A protein surface that mixes charged side chains with small nonpolar patches poses a double problem: a binder must cover the patches while finding partners for the charges it shields from water. The site considered here, on a putative bacterial tRNA (cytidine(34)-2'-O)-methyltransferase, is of this kind.

Target sequence: MNVVLLEPEIHWNTGNIGRTCLGLGATLHLVEPLGFSLDAKEVRRAGLDYWDKVDLKVHKSWTDLVLSVPNEQGLRFFSSDGLQDFWQAPYEPDCWLVFGKESVGLPAHIKEKFAAETYRIPHSDAIRSLNLSTAVGIVLYEAVRKQRARAGRLPSRA

The starting design, a 70-residue minibinder with two helices: SYLDLGSPEGKEMYRRYRRLFRRDIYPARLRARGLDPAKPADPAELNRLFRAFFREVRRALARREARRAQ

Folding the sequences together gives this model.
């Protein structure tokens, strides 16, 4: 599985997502620009002792990321503007799970082009959106749940 | 079904795509052309552009459903 963060802005979220990805055997992809430096102590602290073990790919642009994707039909996008609930998404083992930046979510041109493959995590009207690291955790665990044939099988512990 | 516009699911799909288009997509199209996204659009033109966008979304959903049925 591949998790993609488009232009992430907050180092705490990226660090926490990195730990979750490592714990589930997912690759973390960051698409520049980032709102923080990857050499910053805060990213390492948010990832605790695990950050150096994260399978991390950094891409200069969305175009560069798409060149790395074997099949665009494997892309799944997550936004509060999604029209299908996230548990209805097809979660193939090699799927690419794409999340927007904290301030405004997915760029409008991506929401336009991929509108049919954009999914939401339902929540009450009391909030506008979930925290990015929370959203990634929810989607990753649903994806793993659907891919598992039997109870008790988990990725290896770190 | 989301493909059936007569169903509650299809009506909700239509409303959400209409909101997305008017709030985000159309203003972004104007900004990309160097136009002022705050200027009011001709209502008939805005509705025509939305229907074109929504038609493409429905085609994409239908193609996905056809692939899953194979």
């Amino acid at each position: 599985m591949n998790v993609v963060l488009l232009e992430p802005e907050i180092h705490w979220n990226t660090g926490n997502i990195g730990r979750t990805c490592l714990g589930l055997g997912a690759t973390l992809h960051l698409v520049e620009p980032l709102g923080f430096s990857l050499d910053a102590k805060e990213v390492r602290r948010a990832g605790l002792d695990y950050w150096d073990k994260v399978d991390l790919k950094v891409h200069k642009s969305w175009t560069d990321l798409v060149l790395s994707v074997p099949n665009e039909q494997g892309l799944r996008f997550f936004s509060s503007d999604g029209l299908q609930d996230f548990w209805q998404a097809p979660y193939e083992p090699d799927c690419w799970l794409v999340f927007g930046k904290e301030s405004v979510g997915l760029p409008a041109h991506i929401k336009e082009k991929f509108a049919a493959e954009t999914y939401r995590i339902p929540h009450s009207d009391a909030i506008r959106s979930l925290n990015l690291s929370t959203a990634v955790g929810i989607v990753l665990y649903e994806a793993v749940r659907k891919q598992r044939a039997r109870a008790g099988r988990l990725p290896s512990r770190a | 079904s989301y493909l059936d516009l007569g169903s509650p699911e299809g009506k909700e799909m239509y409303r959400r795509y209409r909101r997305l288009f008017r709030r985000d997509i159309y203003p972004a199209r104007l900004r990309a052309r160097g136009l002022d996204p705050a200027k009011p659009a001709d209502p008939a033109e805005l509705n025509r552009l939305f229907r074109a966008f929504f038609r493409e979304v429905r085609r994409a959903l239908a193609r996905r459903e056809a692939r899953r049925a194979q």

All structures are computed, and the effect of each change is inferred from the modelled interface rather than measured. Each candidate is made from, and compared with, the best design so far, called the parent.

## Candidate 1: L20Y/A44E

Binder Leu20, in helix 1, rests against target Lys111; Ala44, in helix 2, has no stable contact. The result is a predicted loss. Tyr20 reaches target Leu83, Lys111 and Ala115 and hydrogen-bonds to the Lys111 backbone, while Glu44 stays unengaged. Binder Arg64 loses its salt bridge to target Glu117, which may outweigh the added packing.

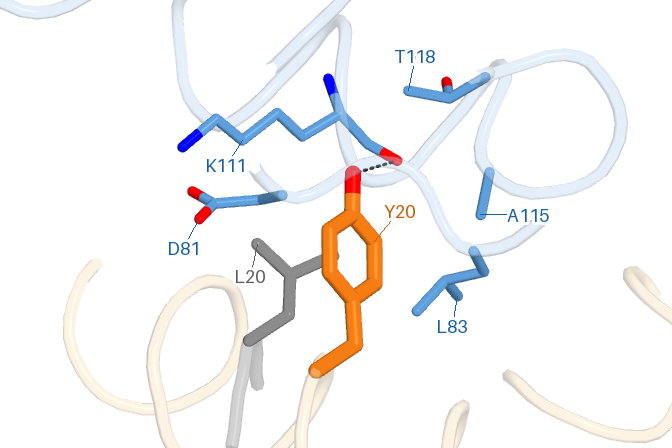
L20Y, with the old side chain gray, the new one orange, and target residues including Leu83, Lys111 and Ala115 blue. Here and below, any dashes link polar atoms that lie close in one sampled model; some don't hold up in repeat predictions, and the text doesn't count them.

## Candidate 2: L20Y/E56K

The same replacement beside target Lys111 accompanies a charge reversal at binder Glu56, which has no regular partner. A predicted loss follows. The binder cannot be placed reliably, leaving the cause unclear.

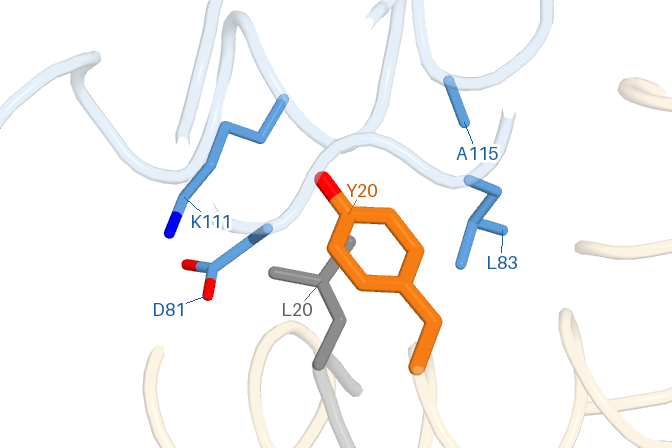
L20Y beside target Asp81, Leu83, Lys111 and Ala115.

## Candidate 3: D24Y/I25R/A28Y

In helix 1, Asp24 forms a salt bridge with target Lys111, Ile25 lies against Glu112, and Ala28 grazes Ala108. Replacing all three brings a large predicted loss. No dependable binding geometry emerges; the bulkier residues may crowd the target helix, and the aspartate's charge is gone.

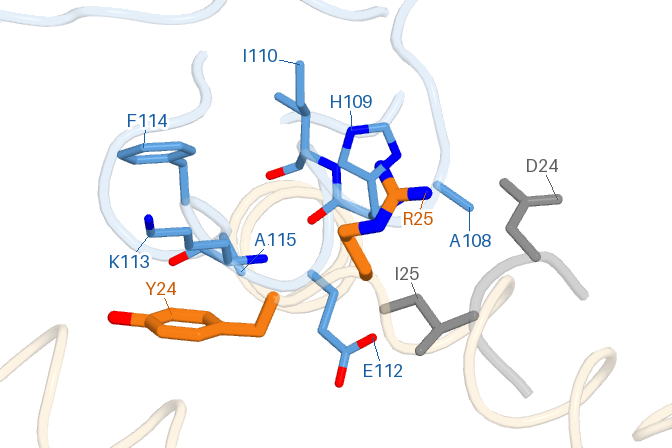
D24Y/I25R superimposed on the parent's pose, near target Ala108, Glu112 and Ala115.

## Candidate 4: D24S/I25L

Serine removes the charge facing target Lys111, and leucine moves the side-chain branch beside Glu112. The predicted loss is large, and the binder's placement is uncertain. Either the missing salt bridge or the altered shape could be responsible.

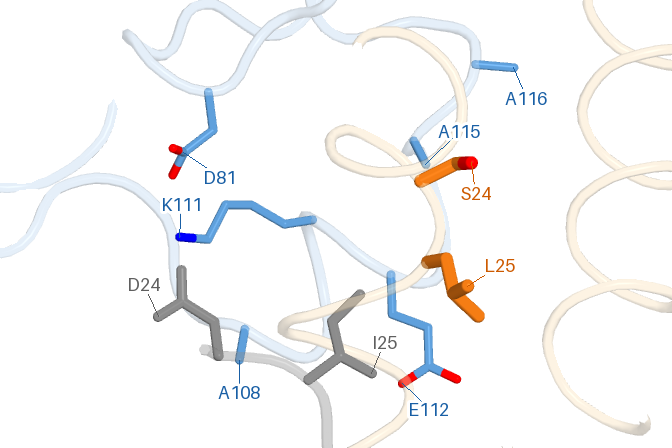
D24S/I25L on the parent's pose, near target Asp81, Lys111 and Glu112.

## Candidate 5: Y17Q/D24V/F53Y

Binder Tyr17 covers target Leu83 and Ala115 and hydrogen-bonds to the latter's backbone. Asp24 pairs with target Lys111, and Phe53, in helix 2, meets Glu112 and Ala115. Together the changes give a predicted loss.

The binder shifts: Gln17 contacts target Ala116 and Glu117, Val24 meets Pro90 and Glu92, and Tyr53 disengages. Binder Leu61 reaches target Leu83, but Arg16, Leu20 and Arg23 lose contacts, suggesting that helix 1 is less well seated.

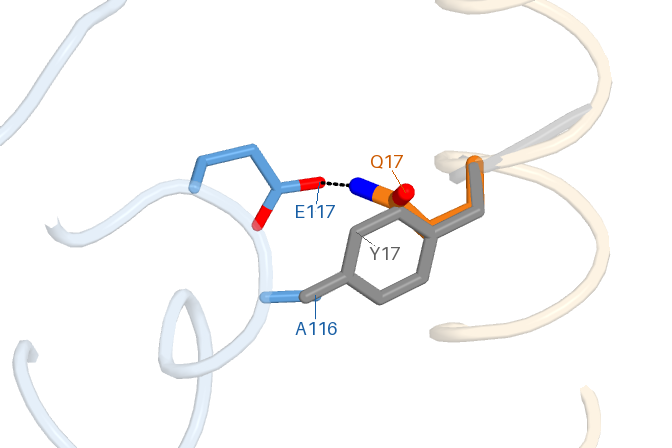
Y17Q near target Ala116 and Glu117, with the parent superimposed on the new pose.

## Candidate 6: D24Q/N47D/A69R

Binder Asp24 attracts target Lys111 but also lies near the like-charged Asp81; Asn47 and Ala69 have no lasting contacts. The prediction is essentially unchanged, and the parent stays. Gln24 hydrogen-bonds to both target residues, plausibly offsetting the loss of its own salt bridge and that between binder Arg23 and target Asp81. The other new residues remain unengaged.

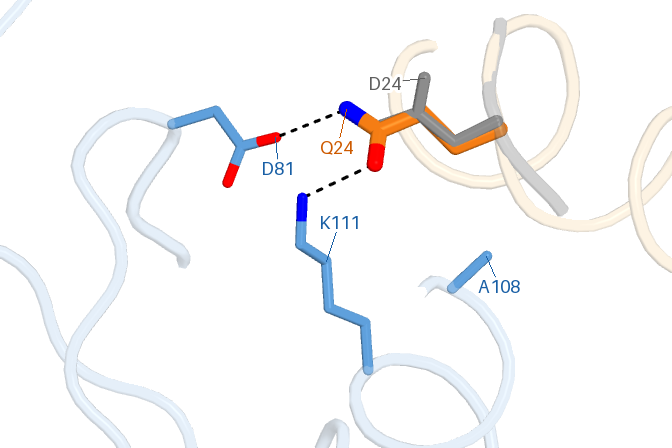
D24Q with target Asp81, Ala108 and Lys111.

## Candidate 7: R23Y/A28I/R67T

Binder Arg23 pairs with target Asp81 near Lys111, while Ala28 and Arg67 only brush target Ala108 and Gln73, respectively. This candidate shows a large predicted loss and no reliable placement. Since Candidate 6 tolerates losing the Arg23 bridge, added bulk at position 23 or 28 may matter more.

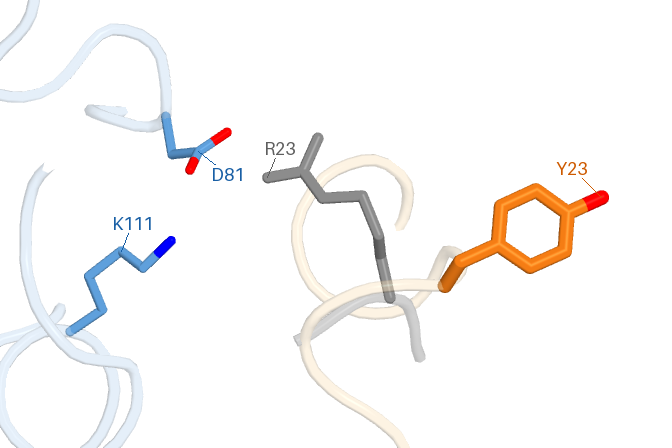
R23Y overlaid on the parent's pose, beside target Asp81 and Lys111.

## Candidate 8: R16F/L20Q/L61Q

Binder Arg16 lies on target Leu83 and hydrogen-bonds to the Ser80 and Gly82 backbone. Leu20 and Leu61 cover target Lys111 and Ala116, respectively. A large predicted loss results, with the geometry unresolved. Phenylalanine cannot supply arginine's hydrogen bonds, and the glutamines probably weaken nonpolar packing on both helices.

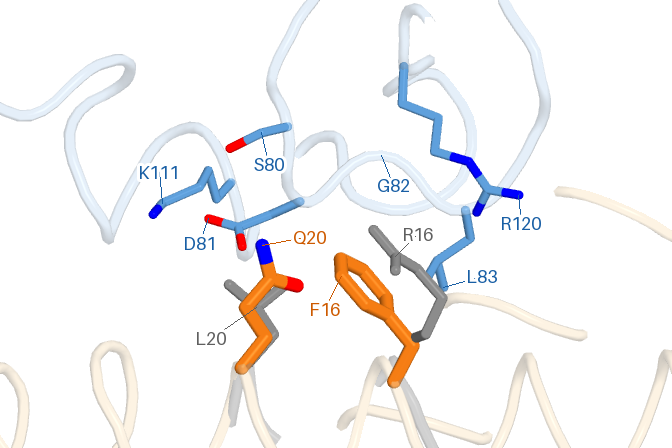
R16F/L20Q on the parent's pose, near target Ser80, Gly82, Leu83 and Lys111.

## Candidate 9: L20Y/I25V/F54Y

Binder Leu20 and Ile25 touch target Lys111 and Glu112, respectively, whereas Phe54 makes no consistent contact. The combination yields a predicted loss. Its contacts cannot be read confidently, although suspicion falls on L20Y, shared with two earlier losses.

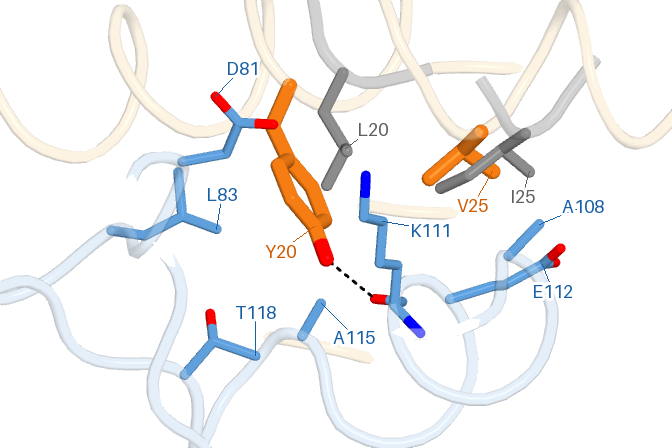
L20Y/I25V among target Leu83, Lys111, Glu112 and Ala115.

## Candidate 10: A28S/F54Y/R64Q

Arg64, in helix 2, forms a salt bridge with target Glu117 and hydrogen-bonds to Gln84, Tyr119 and the Ala116 backbone. Binder Ala28 skims target Ala108, and Phe54 is unengaged. The outcome is a predicted gain, and all three changes carry forward.

Gln64 hydrogen-bonds to target Glu117 and the Ala116 backbone, Ser28 grazes Ala108 and His109, and Tyr54 finds no partner. Binder Arg67 now pairs with Glu117, and Val57 settles on target Ala115. Helix 2 may therefore fit better, though no single change can be credited.

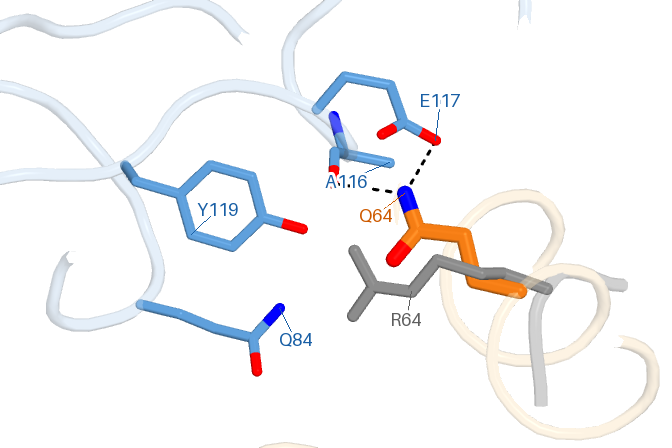
R64Q with target Gln84, Ala116, Glu117 and Tyr119.

## Candidate 11: R16A/Y17G/F53T

In the new parent, Arg16 lies against target Arg120, Tyr17 against Leu83 and Ala115, and Phe53 against Glu112. Shrinking all three causes a large predicted loss. No trustworthy arrangement remains, probably because much packing surface disappears and glycine tends to destabilize helices.

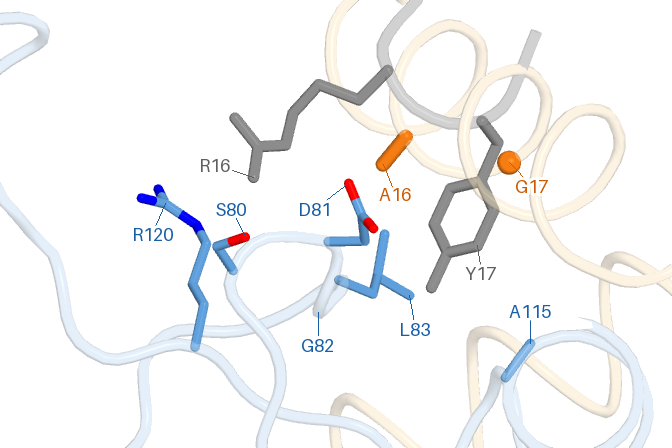
R16A/Y17G on the parent's pose, near target Leu83, Ala115 and Arg120.

## Candidate 12: R23I/I25G/R29Q

Binder Arg23 and Arg29 form salt bridges with target Asp81 and Glu112, respectively, and Ile25 also touches Glu112. The predicted loss is large, with no well-defined complex. Removing two positive charges and a nonpolar side chain likely leaves these acidic residues poorly matched.

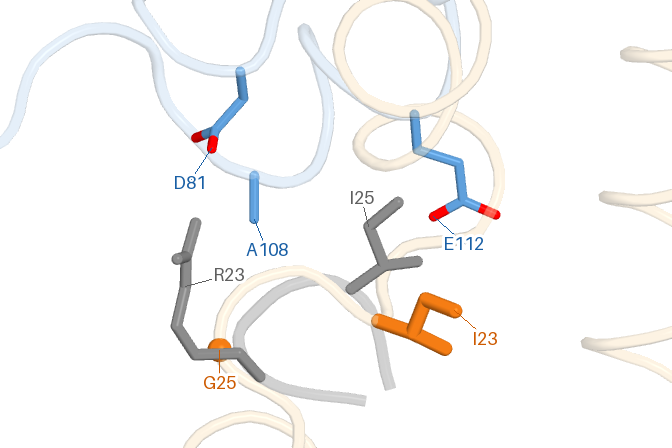
R23I/I25G overlaid on the parent's pose, with target Asp81, Ala108 and Glu112.

## Candidate 13: L20Y/D24Q

Binder Leu20 now touches target Asp81 and Lys111, and Asp24 still pairs with Lys111. Neither a clear gain nor a loss is predicted, so the parent is retained. Tyr20 adds contact with target Leu83 and a hydrogen bond to the Lys111 backbone; Gln24 also bonds to Lys111. Contacts lost by binder Tyr2, Arg16 and Arg23 may cancel the benefit.

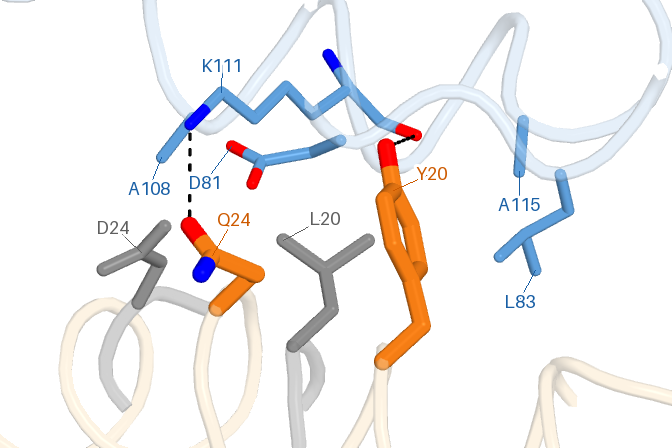
L20Y/D24Q beside target Asp81, Leu83 and Lys111.

## Candidate 14: Y17I/I25V

Binder Tyr17 spans target Leu83 and Ala115, bonding to the latter's backbone, and Ile25 rests on Glu112. The smaller replacements produce a large predicted gain, and both are kept.

Ile17 retains only the Leu83 contact, and Val25 stays on Glu112. Binder Arg16 stops packing against target Arg120 and gains a salt bridge to Asp85 and a hydrogen bond to the Leu83 backbone. Binder Asp24 adds packing against Lys111, while Tyr2 and Leu20 shed contacts. Reduced bulk may let helix 1 seat better, but the two changes are not tested separately.

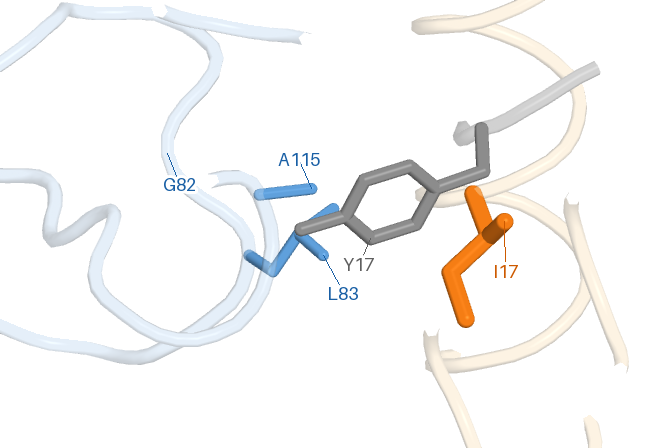
Y17I with target Gly82, Leu83 and Ala115.

## Candidate 15: R16E/V57Y

Binder Arg16 engages target Leu83 and Asp85 near Arg120, and Val57 sits on Ala115. Changing both leads to a large predicted loss and an uncertain pose. Glutamate might attract Arg120 but would likely repel Asp85, and tyrosine may not fit over Ala115.

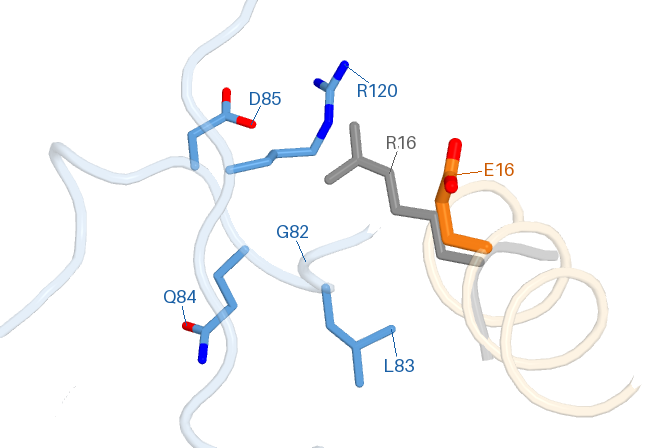
R16E on the parent's pose, near target Leu83, Asp85 and Arg120.

## Candidate 16: S28L/A60L

Binder Ser28 and Ala60 lightly touch target Ala108 and Ala116, respectively. With leucine at both positions, there is a large predicted loss and no dependable placement. These light contacts may mark tight clearances with little room to fill.

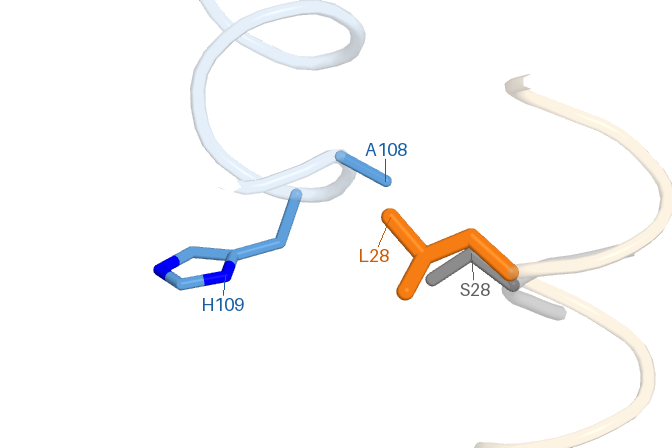
S28L superimposed on the parent's pose, beside target Ala108 and His109.

## The resulting design

Candidate 14 is the best overall, carrying Y17I/I25V/A28S/F54Y/R64Q. It shows a large predicted gain over the start, and its interface is modelled with confidence.

Final sequence: SYLDLGSPEGKEMYRRIRRLFRRDVYPSRLRARGLDPAKPADPAELNRLFRAFYREVRRALARQEARRAQ

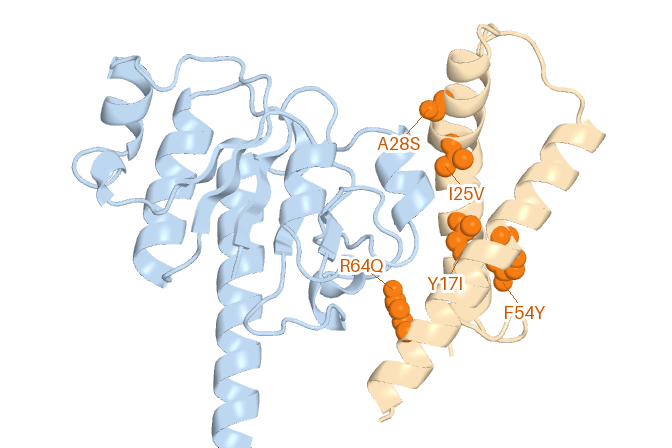
The final complex, with the target pale blue, the binder pale orange, and side chains that differ from the start as orange spheres.

The predictions favor a nonpolar core built mostly from moderately sized side chains. Binder Met13 and Ile17 cover target Leu83, Leu20 lies along Lys111, and Val25 and Phe53 meet Glu112. Binder Val57 and Leu61 cover target Ala115 and Ala116.

Around this core, they favor complementary polar groups: binder Arg16, Arg29 and Arg67 opposite target Asp85, Glu112 and Glu117, respectively, and aspartate or glutamine at position 24 facing Lys111. Binder Gln64 hydrogen-bonds to target Gln84, Glu117 and the Ala116 backbone, while binder Arg68 bonds to Gln84, Tyr119 and the Gln88 backbone.

They disfavor bulky residues at binder positions 28, 57 and 60, glycine in helix 1, and replacement of Arg16; tyrosine at position 20 never accompanies a gain, even when it adds contacts. Because every candidate combines changes, these preferences for individual positions remain inferences.